# Designing a Helical Minibinder Against Ribosomal Protein L12

The target is the 50S ribosomal protein L12 from Actinomycetes, a part of the large ribosomal subunit that helps recruit translation factors. The sequence used here may be only one domain of it. Every structure and every binding outcome described below was computed, not measured, so whether any of these designs really binds is unknown.

Target sequence: MGIFGPNKYDLLETRVRRLEALVAQLAAGESVDVSPGGLAGLHPDARSQAQLLKQQGKAIQAIKFVREQTGLGLREAKELVDGL

The binder is a 94-residue protein built from three helices.

Starting design: DDDDDEEKEEIRELMKMAKPAVKSLVKRVASGGFDDEARKKILDYAEEILIIIMIIIEKLRKLEDKEFAEKMLDQLEKHLDIIEPAIEILMKKQ

Predicted structure:
Amino acid sequence: MGIFGPNKYDLLETRVRRLEALVAQLAAGESVDVSPGGLAGLHPDARSQAQLLKQQGKAIQAIKFVREQTGLGLREAKELVDGL
Amino acid sequence: DDDDDEEKEEIRELMKMAKPAVKSLVKRVASGGFDDEARKKILDYAEEILIIIMIIIEKLRKLEDKEFAEKMLDQLEKHLDIIEPAIEILMKKQ
Repeated sequence: MGIFGPNKYDLLETRVRRLEALVAQLAAGESVDVSPGGLAGLHPDARSQAQLLKQQGKAIQAIKFVREQTGLGLREAKELVDGL
Repeated sequence: DDDDDEEKEEIRELMKMAKPAVKSLVKRVASGGFDDEARKKILDYAEEILIIIMIIIEKLRKLEDKEFAEKMLDQLEKHLDIIEPAIEILMKKQ
């Protein structure tokens, strides 16, 4: 149990993770199983676009783009963009 | 301090992205066309919303200003209250 018991961060995160699982189930048969190998898993053109978005101060758009290109989980896509 | 202000601005940007995405999800689910193309677009919007919300939760967990964080969590909860039934409608096969 955390400092405040099941705090609201954990409660909402649990709801998000359940919804992520439902969305993945609905997309059954859609193959986006790309190994999240950092920059190695991102096509060079897509990497350049993500870097451009980041340079423009559009980090959220860069994260969205990377998730769209790679199928990575949210945290993994953010880590990839942070590393650019 | 200055780090909190920068994080708050990033959070505000994410909140601005979340609201119209939630509206678009509801609109597409309400339109009732669930062929493969419509289904893919609805799932894309749902994915975008979940990305935004998860990032916001992660940033709010680290924020020192807990009053601001609580206000943002309340807004996120309202978004999830809307999103969850919309996704569950997609789960039902007609």

The site is formed by helical stretches of the target. One runs from about Lys8 to Glu30, and the other lies between Ala59 and Asp82. Together they offer a greasy strip, including Leu12, Val16, Leu19, Leu22, Leu26, Ile60, Ile63 and Leu74. Charged residues surround it: Lys8, Arg15, Arg18, Lys64, Arg67, Arg75 and Lys78 are positive, while Asp10, Glu13, Glu20, Glu30 and Asp82 are negative. In the starting model, the binder's helices 2 and 3 make most of the contacts, and helix 1 adds a little packing against Ile60.

Each variant below is compared with the parent sequence, meaning the best design up to that point. Before reading each result, try guessing it from the swap and the site.

## D3L and I57L

This variant changed Asp3 on helix 1 and Ile57 on helix 2, both to leucine. The computed verdict was stabilizing for binding, and the pair was carried forward into a new parent sequence.

Residue 3 had no steady contact with the target before or after. At 57, isoleucine had rested against the target's Leu12; leucine kept that contact and added Glu13. Leucine is as greasy as isoleucine but differently branched, which may have let it reach a little further. The swaps were not separated, so neither can claim the gain.

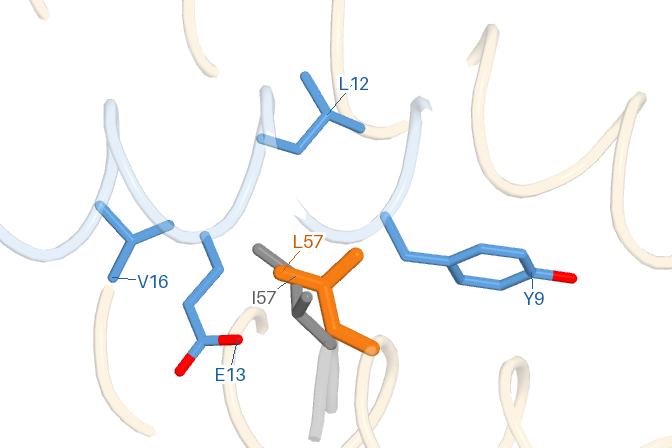
Close-up of I57L, with the old side chain in gray, the new one in orange, and the target's Tyr9, Leu12, Glu13 and Val16 in blue. Only one of the repeated predictions is pictured each time, with dashes for its possible hydrogen bonds; some don't hold up in repeat predictions, and the text doesn't count them.

## L73R

Here the binder's Leu73, on helix 3, became arginine. The predicted verdict on L73R was reduced binding, so the parent sequence stayed as it was.

Leu73 had sat against the target's Lys8, Tyr9 and Leu12. Arginine still touched all three, but its positive charge now lay close to that of Lys8. Like charges repel, which probably explains at least part of the loss. Elsewhere, the binder's Glu47 lost its salt bridge with the target's Arg67.

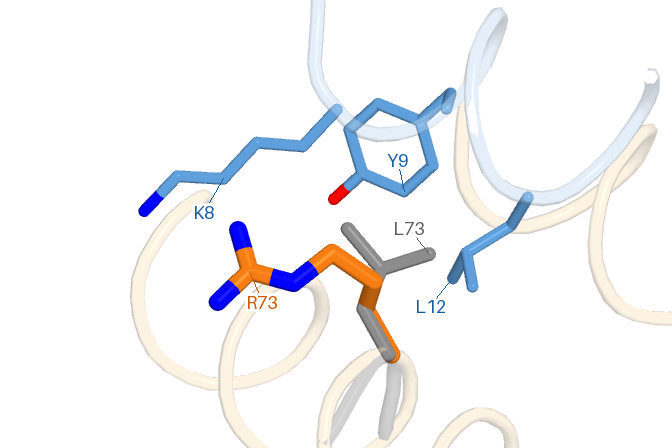
Close-up of L73R beside the target's Lys8, Tyr9 and Leu12, with the old binder laid onto the new pose.

## D36K

This swap reversed a charge on helix 2, turning the binder's Asp36 into lysine. The D36K form was predicted to grip the target about as tightly as before, and it was not carried forward.

Asp36 had been near the target's Glu30, negative facing negative. Lysine removed that clash but made only slight contact with Glu30 and no salt bridge, which may be why little changed. Other contacts shifted both ways: the binder's Glu48 gained packing against Lys64, while its Leu60 lost Tyr9.

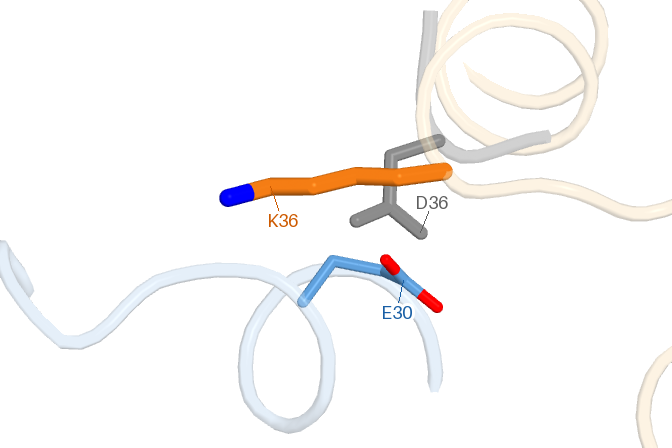
Close-up of D36K near the target's Glu30.

## E58D

The binder's Glu58, on helix 2, was shortened to aspartate, keeping its negative charge. Introducing E58D gave a predicted improvement in binding, and the variant became the new parent sequence.

Glu58 had formed a salt bridge with the target's Lys78. Aspartate kept it, added one with Arg75 and also packed against Lys78. It did sit near two acids of the target, Glu13 and Asp82, but the second salt bridge plausibly outweighed that repulsion. This swap was made alone, so the predicted gain belongs to it.

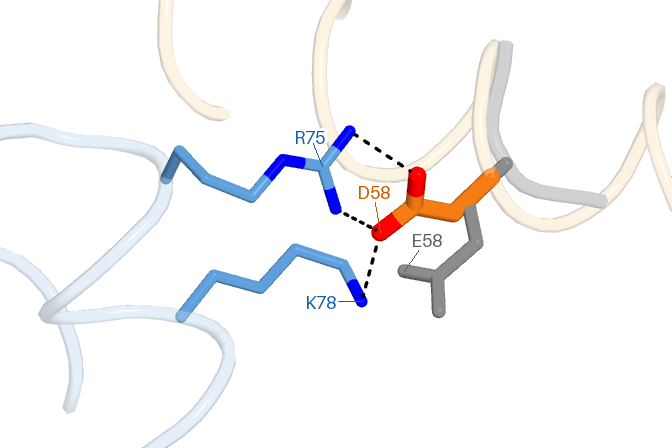
Close-up of E58D with the target's Arg75 and Lys78.

## D36S, A69G, E84R and Q94K

Four residues changed at once: Asp36 on helix 2, Ala69 and Glu84 on helix 3, and Gln94 at the tail. When introduced into this binder together, they were predicted to impair binding, and the parent sequence stayed.

The most telling change was at 84. Glutamate had formed a salt bridge with the target's Arg15 while lying against Leu19. Arginine kept Leu19 but set positive against positive at Arg15, a likely contributor to the loss. Ser36 and Gly69 had no steady contact with the target, and Lys94 lost the packing that Gln94 had made with Leu26. The blame can't be divided among the four.

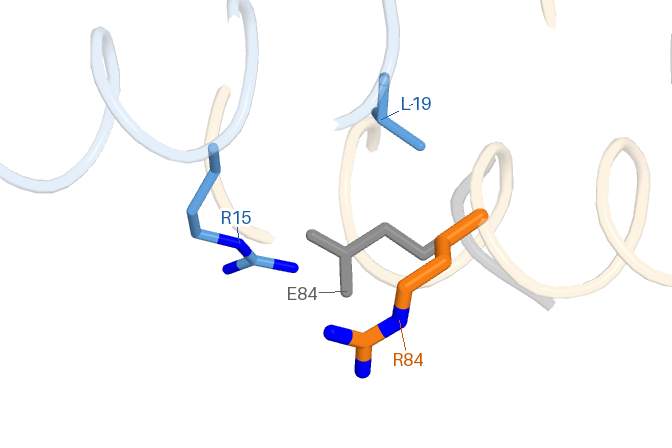
Close-up of E84R with the target's Arg15 and Leu19.

## E47V, D58N, E70F and L73F

This variant replaced Glu47 and Asp58 on helix 2, and Glu70 and Leu73 on helix 3. Relative to the parent sequence, its predicted association with the target was far weaker, and it was dropped.

The model no longer settled on a trustworthy way for the two proteins to dock, so there are no new contacts to interpret. The old ones are suggestive. Glu47 had paired with the target's Arg67, Asp58 with Arg75 and Lys78, and Glu70 with Lys8. Removing three negative charges that faced positive residues probably hurt, though the share of each swap, including L73F, is unknown.

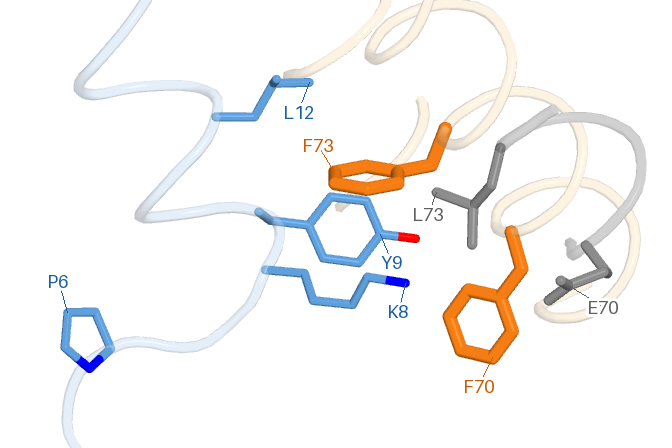
Close-up of L73F and E70F near the target's Pro6, Lys8, Tyr9 and Leu12.

## L50M and E84N

Leu50 on helix 2 became methionine, and Glu84 on helix 3 became asparagine. The predicted verdict was strongly destabilizing for binding, and the parent sequence stayed.

Leu50 had nestled among the target's Val16, Leu19, Glu20 and Leu74. Methionine kept Leu19 and Glu20, gained Val23, and lost Val16 and Leu74. Asn84 still rested on Leu19, but the salt bridge with Arg15 was gone. Asparagine is polar but uncharged, so it cannot replace that ionic attraction. This variant alone doesn't show which swap did more harm.

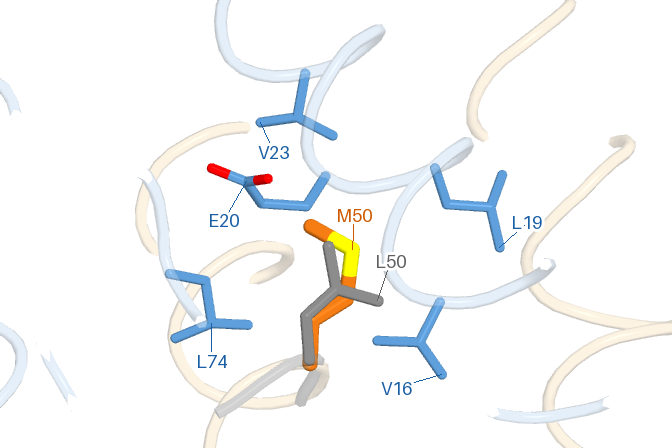
Close-up of L50M among the target's Val16, Leu19, Glu20, Val23 and Leu74.

## I51A and R61Y

Both swaps fell on helix 2: Ile51 shrank to alanine, and Arg61 became tyrosine. The predicted verdict on the pair was reduced binding, and it was not carried forward.

Ile51 had filled a pocket lined by the target's Ile60, Ile63, Lys64 and Leu74. Alanine reached none of them and only grazed Glu20. Tyr61 still lay against Tyr9 but lost arginine's salt bridges with Asp10 and Glu13. Lost greasy bulk at 51 is a reasonable suspect, but the whole pose also shifted, and the two swaps can't be told apart.

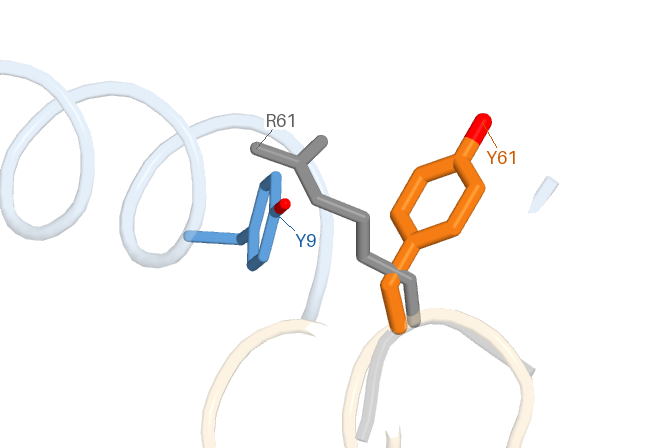
Close-up of R61Y beside the target's Tyr9, with the old binder laid onto the new pose.

## I52L and R61A

Helix 2 was changed at two places again, with Ile52 becoming leucine and Arg61 becoming alanine. This form of the binder was predicted to grip the target less tightly, so the parent sequence held.

Leu52 rested on the target's Ile60 just as isoleucine had. Ala61 still touched Tyr9, but without a charge it could not form the salt bridges with Asp10 and Glu13. That loss may explain the result, although the binder's Arg39 also lost its salt bridge with Glu30.

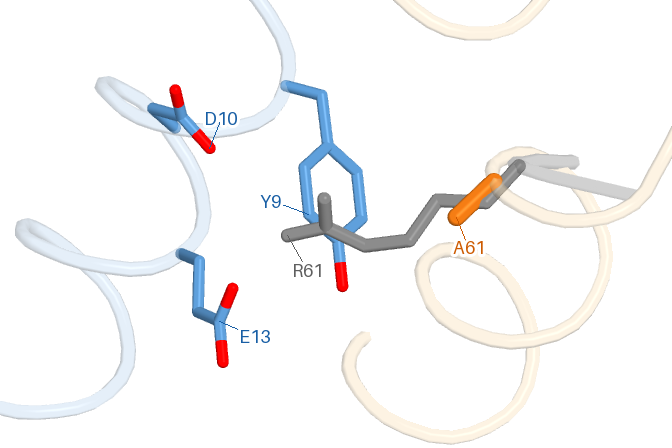
Close-up of R61A with the target's Tyr9, Asp10 and Glu13.

## I51D, M54E, D81Q and M91Y

Two greasy residues on helix 2, Ile51 and Met54, became acids. On helix 3, Asp81 became glutamine and Met91 became tyrosine. Introducing this set gave a large predicted decline in binding, and the parent sequence stayed.

Asp51 lost all of isoleucine's packing and sat near the target's Glu20. Glu54 kept Val16 but lay close to both Glu13 and Glu20. Gln81 gave up a salt bridge with Arg15. Tyr91, by contrast, found new partners, packing against Val32 and Val34 and hydrogen bonding to the backbone of Val32. Placing new negative charges beside the target's acids was probably costly, but the set was never split.

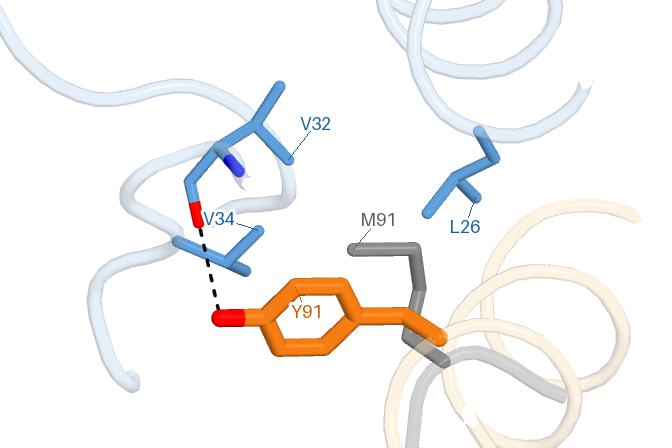
Close-up of M91Y with the target's Leu26, Val32 and Val34, with the old binder laid onto the new pose.

## L50A, D58N, L80F and D81S

This variant changed Leu50 and Asp58 on helix 2, and Leu80 and Asp81 on helix 3. When introduced into this binder, the set was predicted to impair binding severely, and it was rejected.

Again, no reliable docked arrangement emerged, so only the parent's contacts can guide us. Leu50 had packed among Val16, Leu19, Glu20 and Leu74 of the target, and Leu80 against Leu12, Arg15 and Val16. Asp58 had paired with Arg75 and Lys78, and Asp81 with Arg15. Losing greasy bulk at 50 and two negative charges probably did damage; how much came from each is unclear.

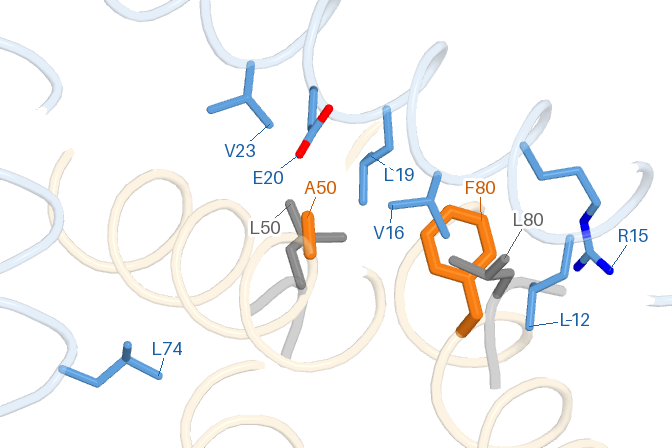
Close-up of L80F and L50A around the target's Leu12, Arg15, Val16, Leu19, Glu20, Val23 and Leu74.

## D36K on the newer parent

The Asp36-to-lysine swap was tried again, this time in a parent sequence that already carried E58D. Relative to that parent, D36K was predicted to strengthen the association with the target, and it was carried forward.

As before, lysine removed a negative charge near the target's Glu30 and made only slight contact there. Easing that repulsion may have helped, but the contacts don't fully account for the gain. Arg39 lost its salt bridge with Glu30, and Asp44 lost one with Lys64, while Met54 gained Leu74. The same swap had been neutral earlier, so its value seems to depend on its surroundings.

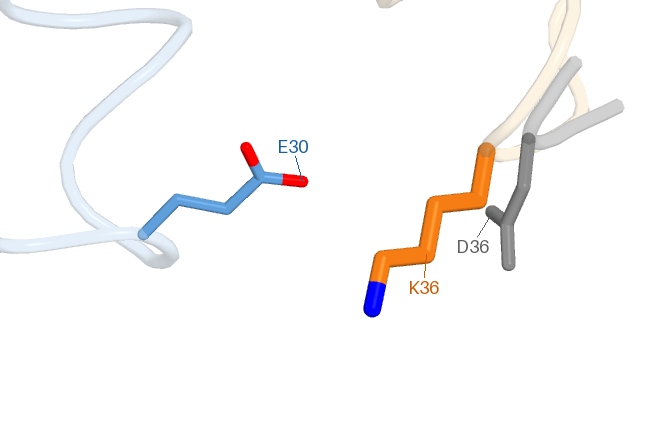
Close-up of D36K in the newer parent, near the target's Glu30.

## L90K

Leu90, late in helix 3, became lysine. The predicted verdict was neutral for binding, and the parent sequence was kept.

Leu90 had packed against the target's Leu26, a contact that lysine reduced to almost nothing. Meanwhile, the binder's Arg39 regained its salt bridge with Glu30. One gain may have balanced one loss, which would suggest that position 90 is fairly tolerant.

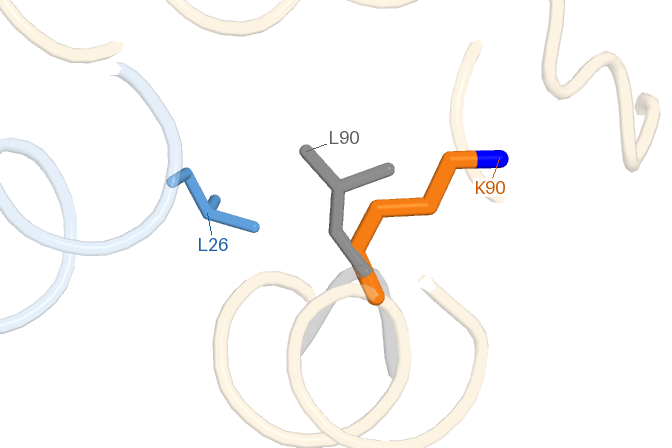
Close-up of L90K near the target's Leu26.

## M54L and I87L

Met54 on helix 2 and Ile87 on helix 3 both became leucine. The predicted verdict on the pair was improved binding, and it formed the new parent sequence.

Met54 had touched the target's Leu74, Arg75 and Lys78. Leucine kept the first two and exchanged Lys78 for Val16. Leu87 held on to Leu22 and added Leu26. More contact between greasy side chains is a plausible reason for the gain, shared between the two swaps. It came even though the binder's Arg61 lost its salt bridge with Glu13.

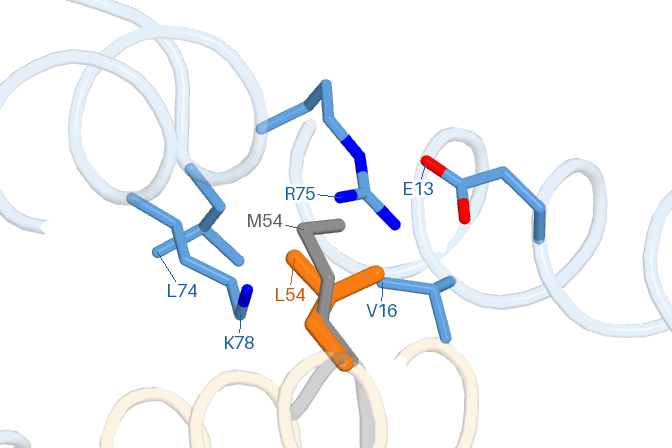
Close-up of M54L with the target's Glu13, Val16, Leu74, Arg75 and Lys78.

## I11V, E48T, I55M and M91K

These four swaps spanned all three helices: Ile11 on helix 1, Glu48 and Ile55 on helix 2, and Met91 on helix 3. This form was predicted to grip the target more tightly, and all four were carried forward.

Residue 11 had no steady contact in either version. Glu48 had only brushed Ile60, whereas Thr48 formed a hydrogen bond to the target's Lys64. Met55 kept Lys78 and traded Ile63 for Ile60. Lys91 kept Leu26 but lost Leu22 and Gln25. The binder's Asp44 also regained a salt bridge with Lys64. The new polar contacts at Lys64 may have helped, but no single swap can be credited.

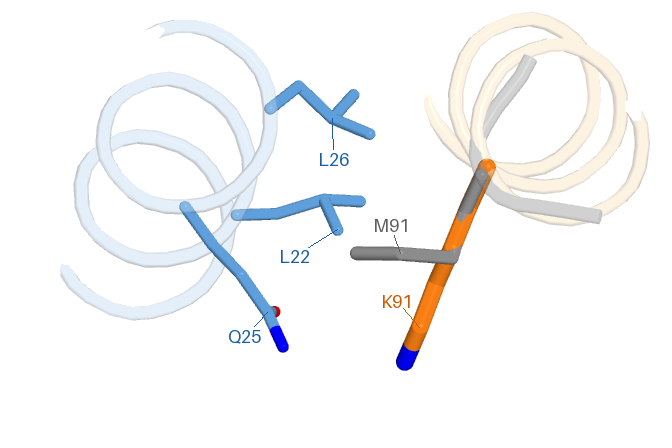
Close-up of M91K with the target's Leu22, Gln25 and Leu26.

## E47P

Glu47, within helix 2, was replaced by proline. Introducing E47P gave a large predicted decline in binding, and the parent sequence stayed.

Glutamate had packed on the target's Lys64 and Leu74 and formed a salt bridge with Arg67. Proline lost all three and touched only Val23. Proline also tends to disrupt a helix, which likely made matters worse: the pose shifted, and Arg39 lost its hydrogen bond to the backbone of Leu26. This swap was made alone, so the predicted damage is its own.

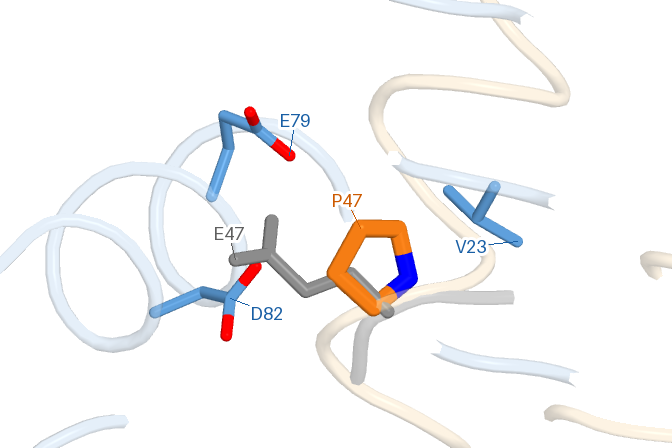
Close-up of E47P near the target's Val23, Glu79 and Asp82, with the old binder laid onto the new pose.

## E47M and E88D

Glu47 became methionine, and Glu88 on helix 3 became aspartate. When introduced into this binder, the pair was predicted to impair binding, and the parent sequence stayed.

Met47 packed well enough, against the target's Val23, Arg67 and Leu74, but an uncharged side chain could not keep the salt bridge with Arg67. That is the likeliest cause. Residue 88 made the same faint contact with Leu22 in both versions, though its contribution was not tested separately.

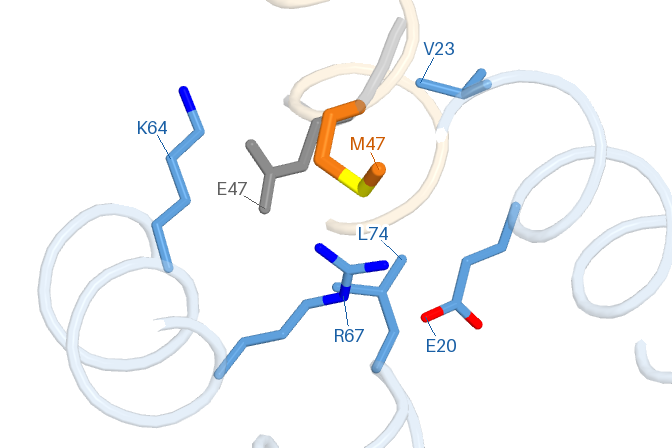
Close-up of E47M with the target's Glu20, Val23, Lys64, Arg67 and Leu74.

## A69Y and E84V

On helix 3, small Ala69 became tyrosine and Glu84 became valine. Relative to the parent sequence, the predicted association with the target was far weaker, and the variant was dropped.

Tyr69 gained packing against the target's Leu12 and Val16, and Val84 against Leu22 and Leu26. In exchange, Glu84's salt bridges with Arg15 and Arg18 disappeared. The pose shifted as well, perhaps because tyrosine needs far more room than alanine. The new greasy contacts evidently didn't compensate in the model.

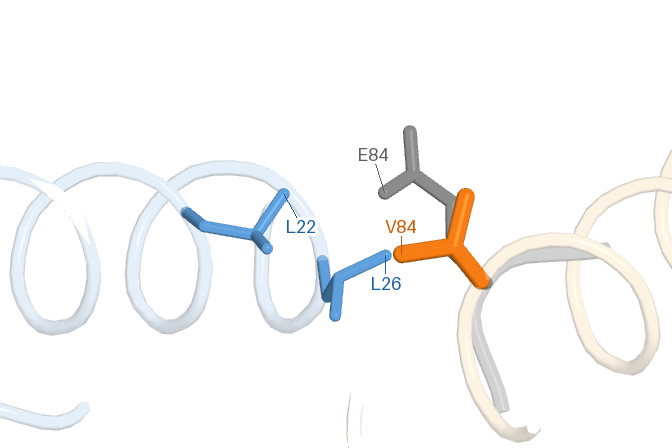
Close-up of E84V near the target's Leu22 and Leu26, with the old binder laid onto the new pose.

## L50M and L73F

Leu50 on helix 2 became methionine, and Leu73 on helix 3 became phenylalanine. The predicted verdict was neutral for binding, so the parent sequence was unchanged.

Met50 kept all of leucine's contacts with the target and added Val23. Phe73 kept Lys8, Tyr9 and Leu12. Both replacements are greasy, which fits the small effect. There were losses too, including the binder's Asp74 salt bridge with Lys8. Since L50M was tolerated here, E84N looks the likelier culprit in their earlier pairing, although the parent sequence had changed in between.

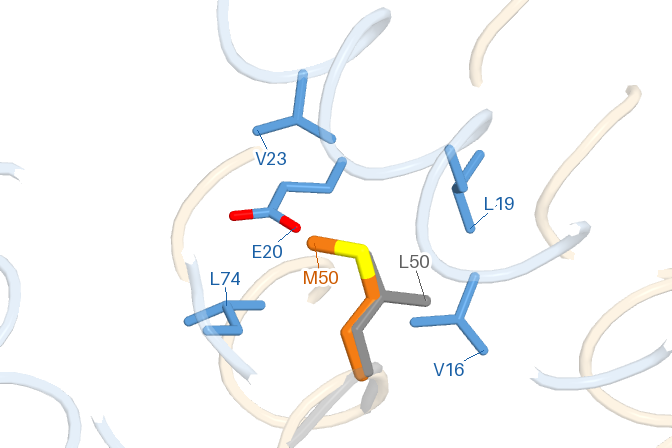
Close-up of L50M among the target's Val16, Leu19, Glu20, Val23 and Leu74.

## The best design

The best design overall was the parent sequence completed by I11V, E48T, I55M and M91K. It also carries D3L, I57L, E58D, D36K, M54L and I87L, and it was predicted to bind far better than the starting design.

Final sequence: DDLDDEEKEEVRELMKMAKPAVKSLVKRVASGGFDKEARKKILDYAETILIIILMILDKLRKLEDKEFAEKMLDQLEKHLDIIEPALEILKKKQ

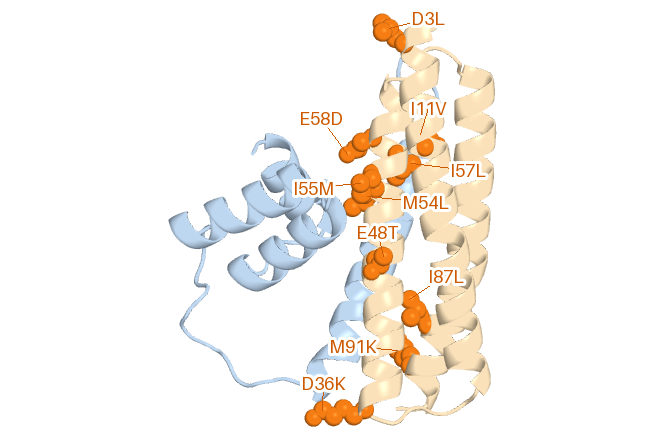
The whole final complex, with the target in pale blue, the binder in pale orange, and the side chains that differ from the start shown as orange spheres.

## What this target wants from a binder

The predictions favor a greasy core ringed by negative charge. On helix 2, positions 50, 51, 54 and 57 face the target's greasy strip. Leucine served at 50, 54 and 57, and isoleucine at 51. Methionine at 50 was tolerated in one pairing, while alanine at 50 or 51, and acids at 51 or 54, appeared only in variants that lost. On helix 3, position 73 wants a greasy side chain: arginine there was unfavorable on its own, while phenylalanine was neutral in one pair and part of one failed set.

The acids matter because the target supplies so many positive partners. Glutamate at 47 meets Arg67, and all three replacements tried there came out worse, proline decisively and alone. Aspartate at 58 meets Arg75 and Lys78, and it beat glutamate in a clean comparison. Glutamate at 84 meets Arg15 and Arg18; arginine, asparagine and valine all lost there, though always with other swaps. Asp81, which pairs with Arg15, changed only in failed sets. Asp74 and Glu77 pair with Lys8 in the final model but were never tested.

Some positions are less certain. Lysine at 36 was neutral once and helpful once. Arginine at 61 was better kept than replaced by tyrosine or alanine, yet in the final model it only packs against Tyr9, so its salt bridges may not be essential. Position 90 tolerated lysine.

The things to avoid follow from the same picture: positive charge beside Lys8 or Arg15, new acids near Glu13 and Glu20, proline within helix 2, and trading a salt bridge for grease alone.